Design review: a minibinder against a Thermococcaceae DUF4062 domain-containing protein

The binder covers an exposed strand of this Thermococcaceae DUF4062 domain-containing protein, along with a helix bearing hydrophobic and charged side chains and a phenylalanine-rich loop. All structures and binding outcomes here are computed predictions, not measurements.

Target sequence: MFGIFKKKKKRGPLVYLSEPTLLYHTKTERIILEIIEEKLNSTNVIKPSDYGLRDISDRIAEVDYVVAVAIKGKFSSLVCREVSKAKKFKKKIYTLDIARDLNSIIYVFSEGIPEHIEWLDERQTQEFFNEFLAKDFIGASFKGFFLGYRNHEW

Starting binder, 89 residues: NKDNDNIIFIEVPLKITEEQKEVLEEVAEAAAKGMSLKEIEKALKKFRKKSGQKIKIKLKGNKIIVEFEDGAKLLIYRDKKGRIRAKFE

The binder's first strand pairs with target residues Asn103 to Phe109, while its first helix lies against the loop around target Phe146. Each mutant is made from the template, meaning the best design so far. Swapped residues are always the binder's, and the partners they touch are the target's.

1. Ile7Met and Glu11Ala alter first-strand residues that rest on target Tyr107 and form a salt bridge with Lys39, respectively; Ala32Gln alters a helix residue touching Ser104 and Phe142. Introduce these and predicted binding declines steeply. No reliable pose emerges, so the lost salt bridge is only one possible cause.

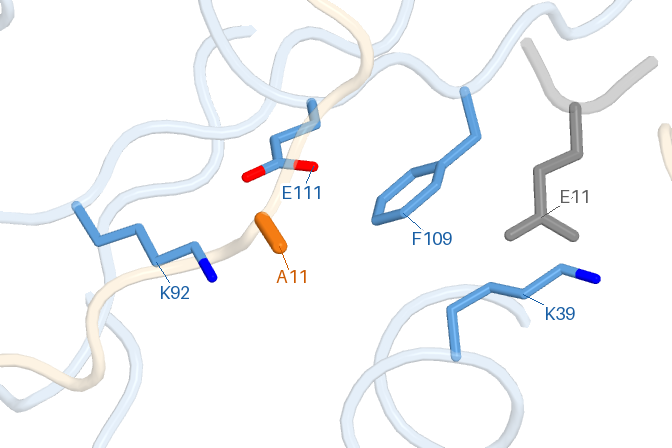
Glu11Ala overlaid on the template's pose near target Lys39 and Phe109, with the old side chain gray, the new one orange and target residues blue. These views use one predicted model apiece and draw its polar contacts as dashes; only those that persist from model to model count as bonds in the text.

2. Asn6Ser, Phe9Met and Leu24Phe change strand residues touching target Ser104 and the Ile31, Ile35 and Tyr107 patch, and a helix residue against Phe146. Afterward, the binder is expected to hold on far more loosely than the template. Its placement is uncertain, leaving no contacts to explain why.

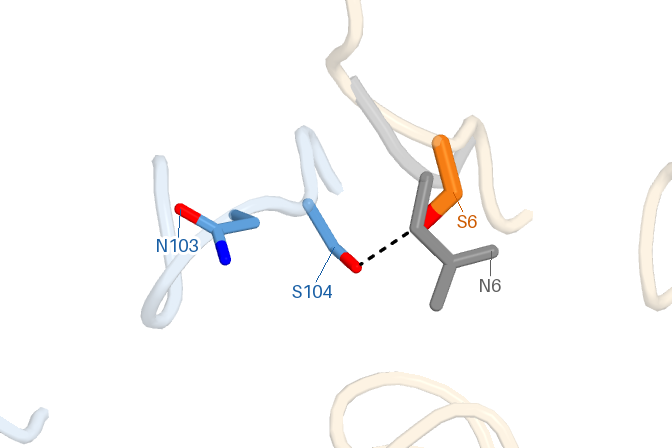
Asn6Ser beside target Asn103 and Ser104.

3. Asp5Asn, Asn6Tyr and Ile10Tyr replace a salt bridge to target Arg100, a hydrogen bond to Ser104, and packing against Ile106, Val108 and Phe146. Set against the template, this mutant's modelled binding is far inferior. There is no dependable pose, but the bulky tyrosines may crowd the paired strands.

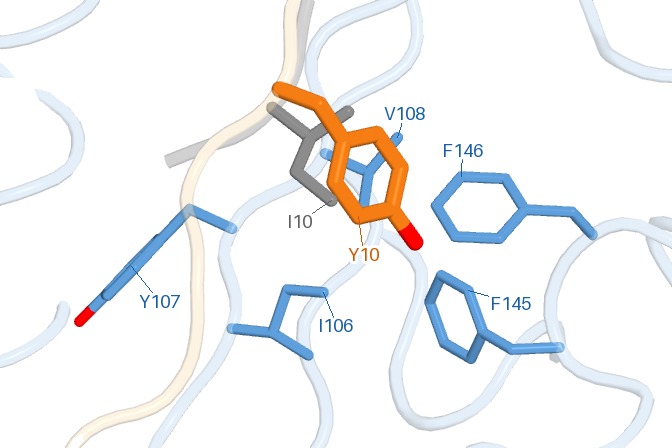
Ile10Tyr overlaid on the template's pose near target Ile106, Val108 and Phe146.

4. Asp3Val changes a loop residue grazing target Lys27, while Ile10Pro and Val12Tyr change strand residues that touch Val108 and Phe146 and bond to the Phe109 backbone. These swaps bring a large decline in computed binding. The complex is unresolved; proline, lacking an amide hydrogen, plausibly interrupts strand pairing.

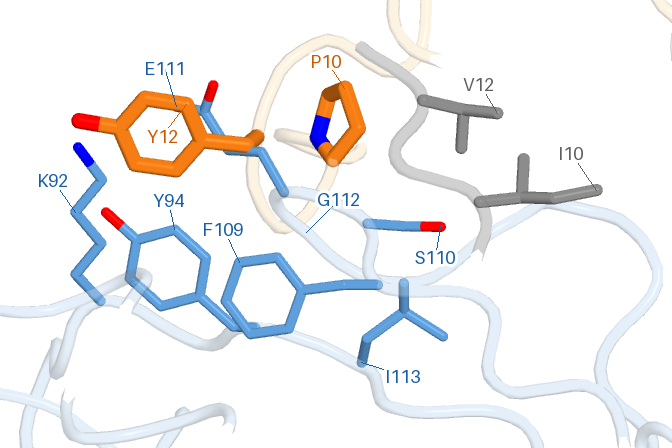
Ile10Pro and Val12Tyr overlaid on the template's pose near target Phe109, Ser110 and Glu111.

5. Asn1Gln, Ile10Glu and Leu14Met affect the free terminus, the strand residue against target Val108, and a loop residue brushing Glu111 and Gly112. The predicted grip is much looser than the template's. No trustworthy pose results, though burying a charge at position 10 would probably be costly.

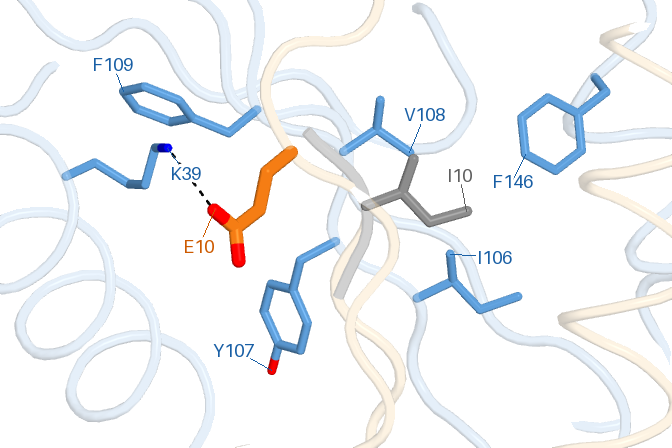
Ile10Glu among target Ile106, Val108 and Phe146.

6. Asn1Thr, Asp5His and Val12Ile alter the terminus, the salt bridge to target Arg100, and packing against Val108 and Phe146. Compared with the template, computed binding is far inferior. His5 hydrogen-bonds to Arg100, Ile12 trades Phe146 for Tyr149, and binder Asn6 loses its hydrogen bond to Ser104. The missing charge pair and altered packing may both contribute.

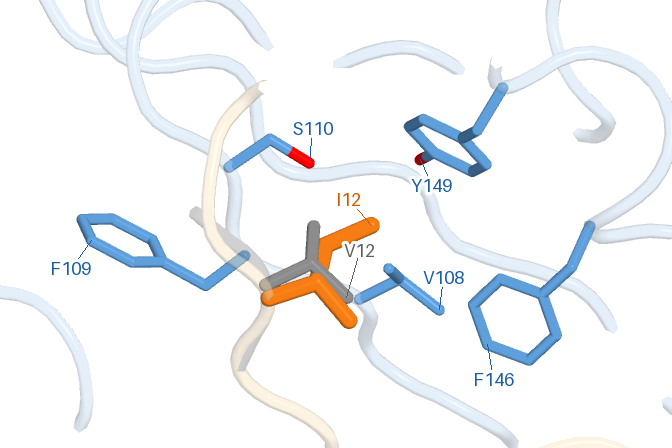
Val12Ile near target Val108, Phe146 and Tyr149.

7. Leu14Gly trims the loop residue near target Glu111; Ala28Ile and Ala32Lys enlarge helix residues resting on Phe142, with Ala32 also bonding to Ser104. Introduce them and predicted binding improves, making this the template. Lys32 forms a salt bridge with target Asp101, while Ile28 skims Ile106 and Gly14 skims Glu111. The new charge pair may outweigh packing lost by binder Ile10 and Lys21, but no swap is tested alone.

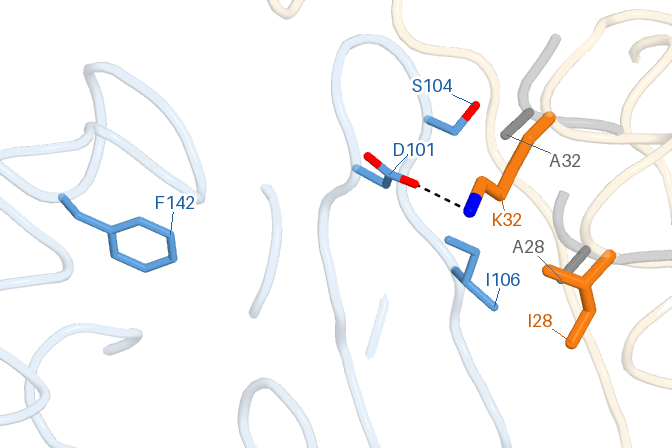
Ala32Lys and Ala28Ile near target Asp101, Ile106 and Phe142.

8. Ile8Leu, Ile10Thr and Glu11Ala change the strand's contacts with target Ile106, Val108 and Lys39, respectively. The binder is now predicted to hold far more loosely than the template. Without a credible pose, poorer hydrophobic packing and the missing salt bridge remain conjectures.

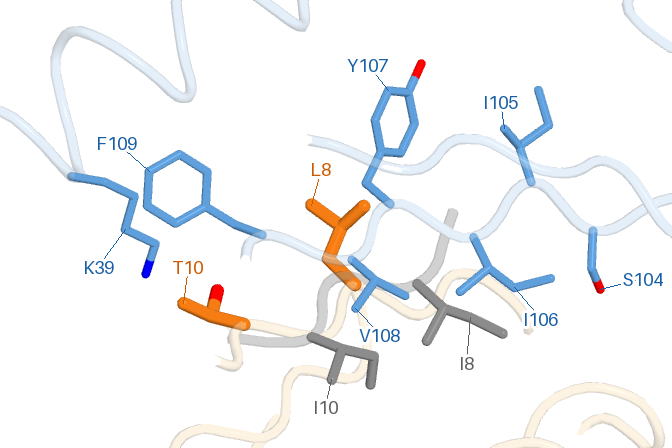
Ile10Thr and Ile8Leu overlaid on the template's pose near target Ile106 and Val108.

9. Asp3Arg, Asp5Leu and Ile28Val replace a glancing contact with target Lys27, the Arg100 salt bridge and a light touch on Ile106. Modelled binding is inferior to the template's. Arg3 has no stable partner, Val28 still skims Ile106, and Leu5 lies against Asn103 and Ile105. That packing apparently cannot replace the salt bridge and binder Asn6's hydrogen bond to Ser104, both lost.

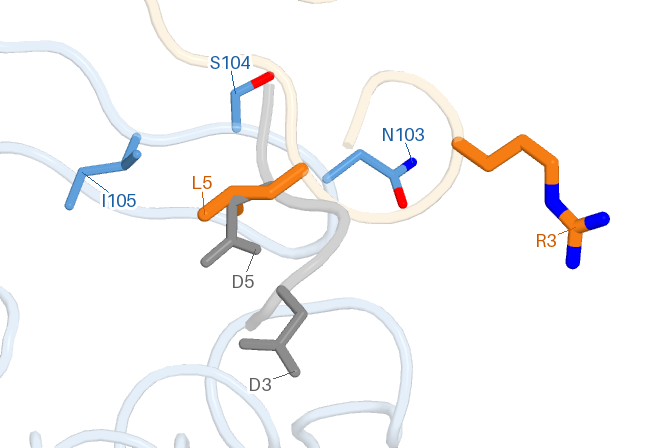
Asp5Leu and Asp3Arg near target Asn103 and Ile105, with the earlier binder overlaid on the mutant's pose.

10. Asp5Ser and Glu11Thr remove the charges paired with target Arg100 and Lys39, and Ile8Leu reshapes the side chain on Ile106. The result is a decline in predicted binding. Leu8 keeps its contacts and Thr11 hydrogen-bonds to Lys39, but the binder shifts, Ser5 makes little contact and binder Phe9 leaves Ile31. Losing both salt bridges is a plausible cause.

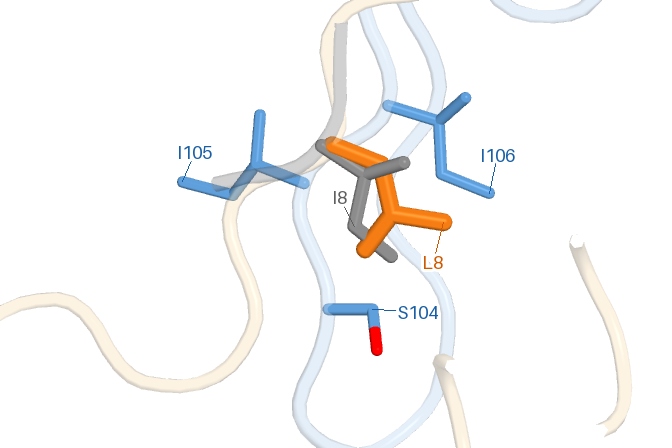
Ile8Leu beside target Ser104, Ile105 and Ile106.

11. Lys2Asn changes a loop residue on target Gly139, Ile8Pro a residue paired with the Ile105 and Tyr107 backbones, and Ile57Val a second-strand residue without steady target contact. The expected hold is far looser than the template's. No convincing pose forms, possibly because proline removes a hydrogen-bond donor from the pairing.

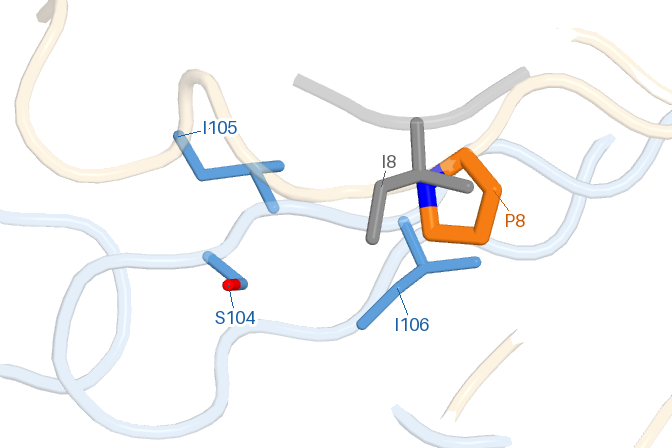
Ile8Pro overlaid on the template's pose beside target Ile105 and Ile106.

12. Phe9Leu alters the contact with target Ile31, Ile35 and Tyr107, Ile10Leu that with Val108, and Ile28Thr the light touch on Ile106. Computed binding is about level with that of the template, which stays. Leu9 retains only Ile35, Leu10 adds Ile106 and Thr28 still grazes it, so gains and losses may cancel.

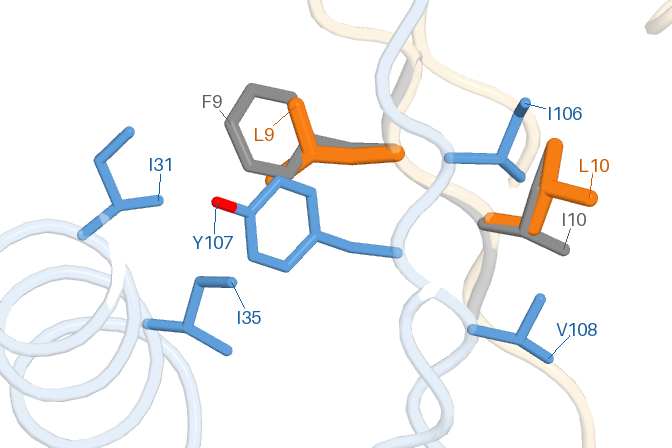
Ile10Leu and Phe9Leu near target Ile31, Ile35, Ile106 and Val108.

13. Ile16Met, in a loop, and Glu19Val and Leu24Val, in the first helix, change residues with no steady target contact in the template. Introduce these and modelled binding improves, so this mutant becomes the template. Met16, Val24 and binder Val12 now gather around target Phe146, while Val19 has no partner. Better enclosure of that ring is the likely benefit, though individual contributions are unknown.

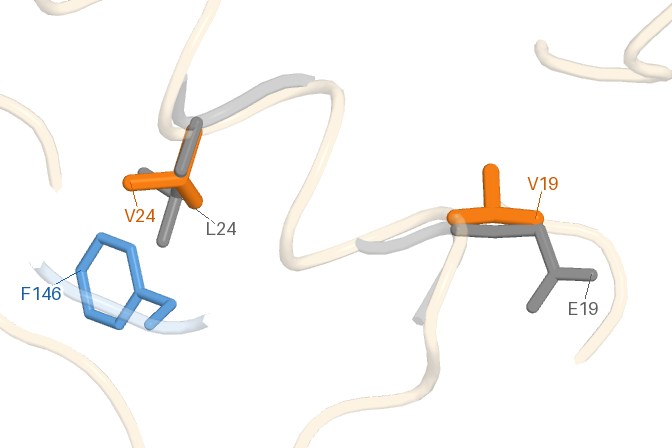
Leu24Val and Glu19Val with target Phe146, the earlier binder overlaid on the mutant's pose.

14. Glu11Gln and the fifth-strand swap Arg85His replace the salt bridges to target Lys39 and Glu38; Val24Phe enlarges a residue on Phe146. Afterward, the predicted hold is looser than the template's. Gln11 hydrogen-bonds to Lys39, His85 scarcely reaches Glu38, and binder Phe24 and Val12 are off Phe146. A new salt bridge from binder Arg83 to target Glu34 seems insufficient compensation.

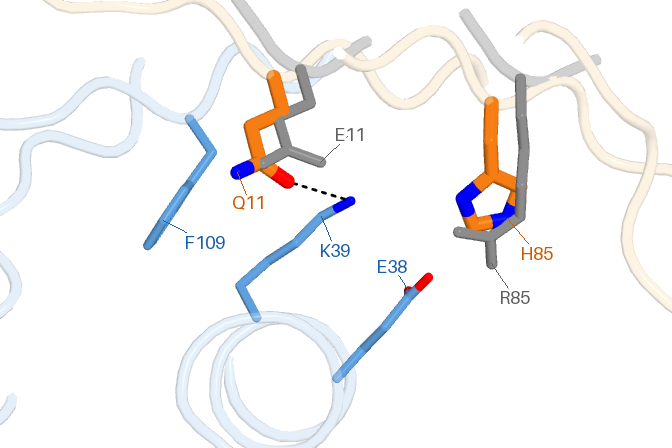
Glu11Gln and Arg85His near target Glu38, Lys39 and Phe109.

15. Asn4His changes a loop residue brushing target Asn103, Ile7Met the residue on Tyr107, and Phe9Trp the ring against Ile31, Ile35 and Tyr107. Set against the template, predicted binding is far inferior. His4 lacks a partner, Met7 keeps Tyr107, and Trp9 touches Ile35 and Glu38. The larger ring may fit poorly, but lost contacts alone do not explain the drop, since Leu9 loses the same ones in mutant 12.

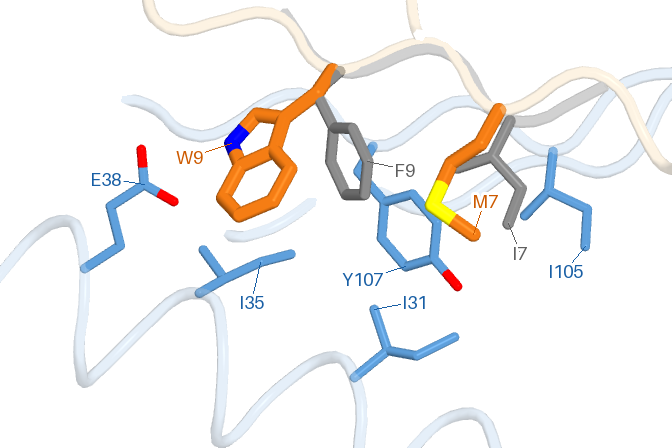
Phe9Trp and Ile7Met near target Ile31, Ile35, Glu38 and Tyr107.

16. Ile8Leu, Val24Phe and Arg85Asn alter the contacts with target Ile106, Phe146 and Glu38, respectively. Together they produce a steep decline in computed binding. The binder shifts, Leu8 keeps only its backbone bond to Ile105, Phe24 finds no partner and Asn85 hardly reaches Glu38. Weakening several regions at once probably outweighs new salt bridges to target Glu34.

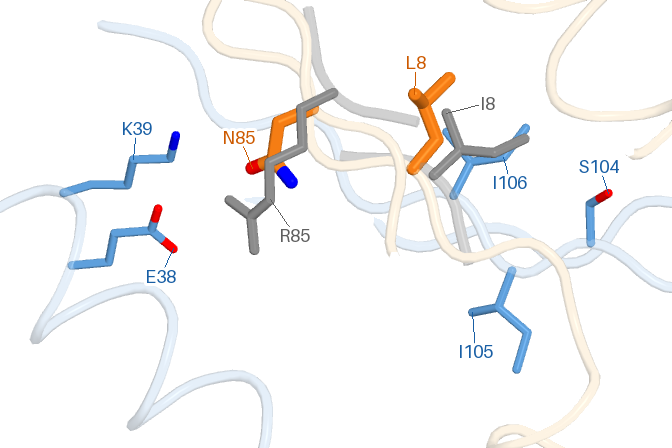
Ile8Leu and Arg85Asn near target Glu38, Lys39, Ile105 and Ile106.

The best design is mutant 13, carrying Leu14Gly, Ile16Met, Glu19Val, Leu24Val, Ala28Ile and Ala32Lys. Its interface is modelled with confidence, and its predicted binding is far better than the starting binder's.

Final sequence: NKDNDNIIFIEVPGKMTEVQKEVVEEVIEAAKKGMSLKEIEKALKKFRKKSGQKIKIKLKGNKIIVEFEDGAKLLIYRDKKGRIRAKFE

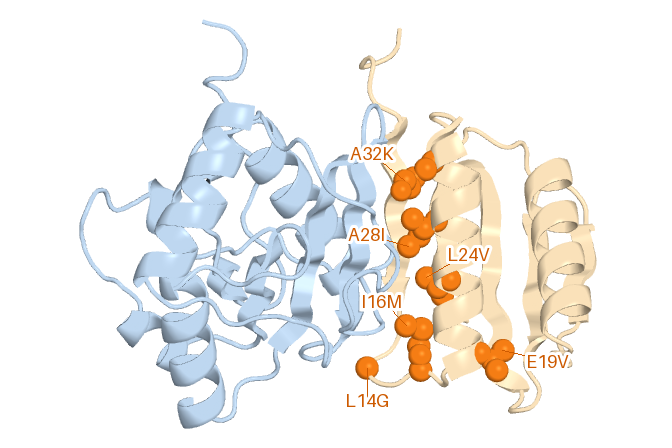
The final complex, with the target pale blue, the binder pale orange and side chains that differ from the start as orange spheres.

For this target, the predictions favor a binder strand, residues 6 to 12, paired with target Asn103 to Phe109 and carrying hydrophobic side chains at 7 to 10 and 12. Leucines at 9 and 10 are tolerated together. They also favor enclosing target Phe146 with modest nonpolar side chains such as binder Val12, Met16 and Val24. Around this core they favor complementary charges: binder Asp5, Glu11, Lys32 and Arg85 opposite target Arg100, Lys39, Asp101 and Glu38, respectively.

Because every mutant combines swaps, what to avoid is inferred. The predictions disfavor designs with proline in the pairing strand, a polar or aromatic residue at 10, leucine at 8, tryptophan at 9, phenylalanine at 24, or neutral replacements for the charges at 5, 11 and 85.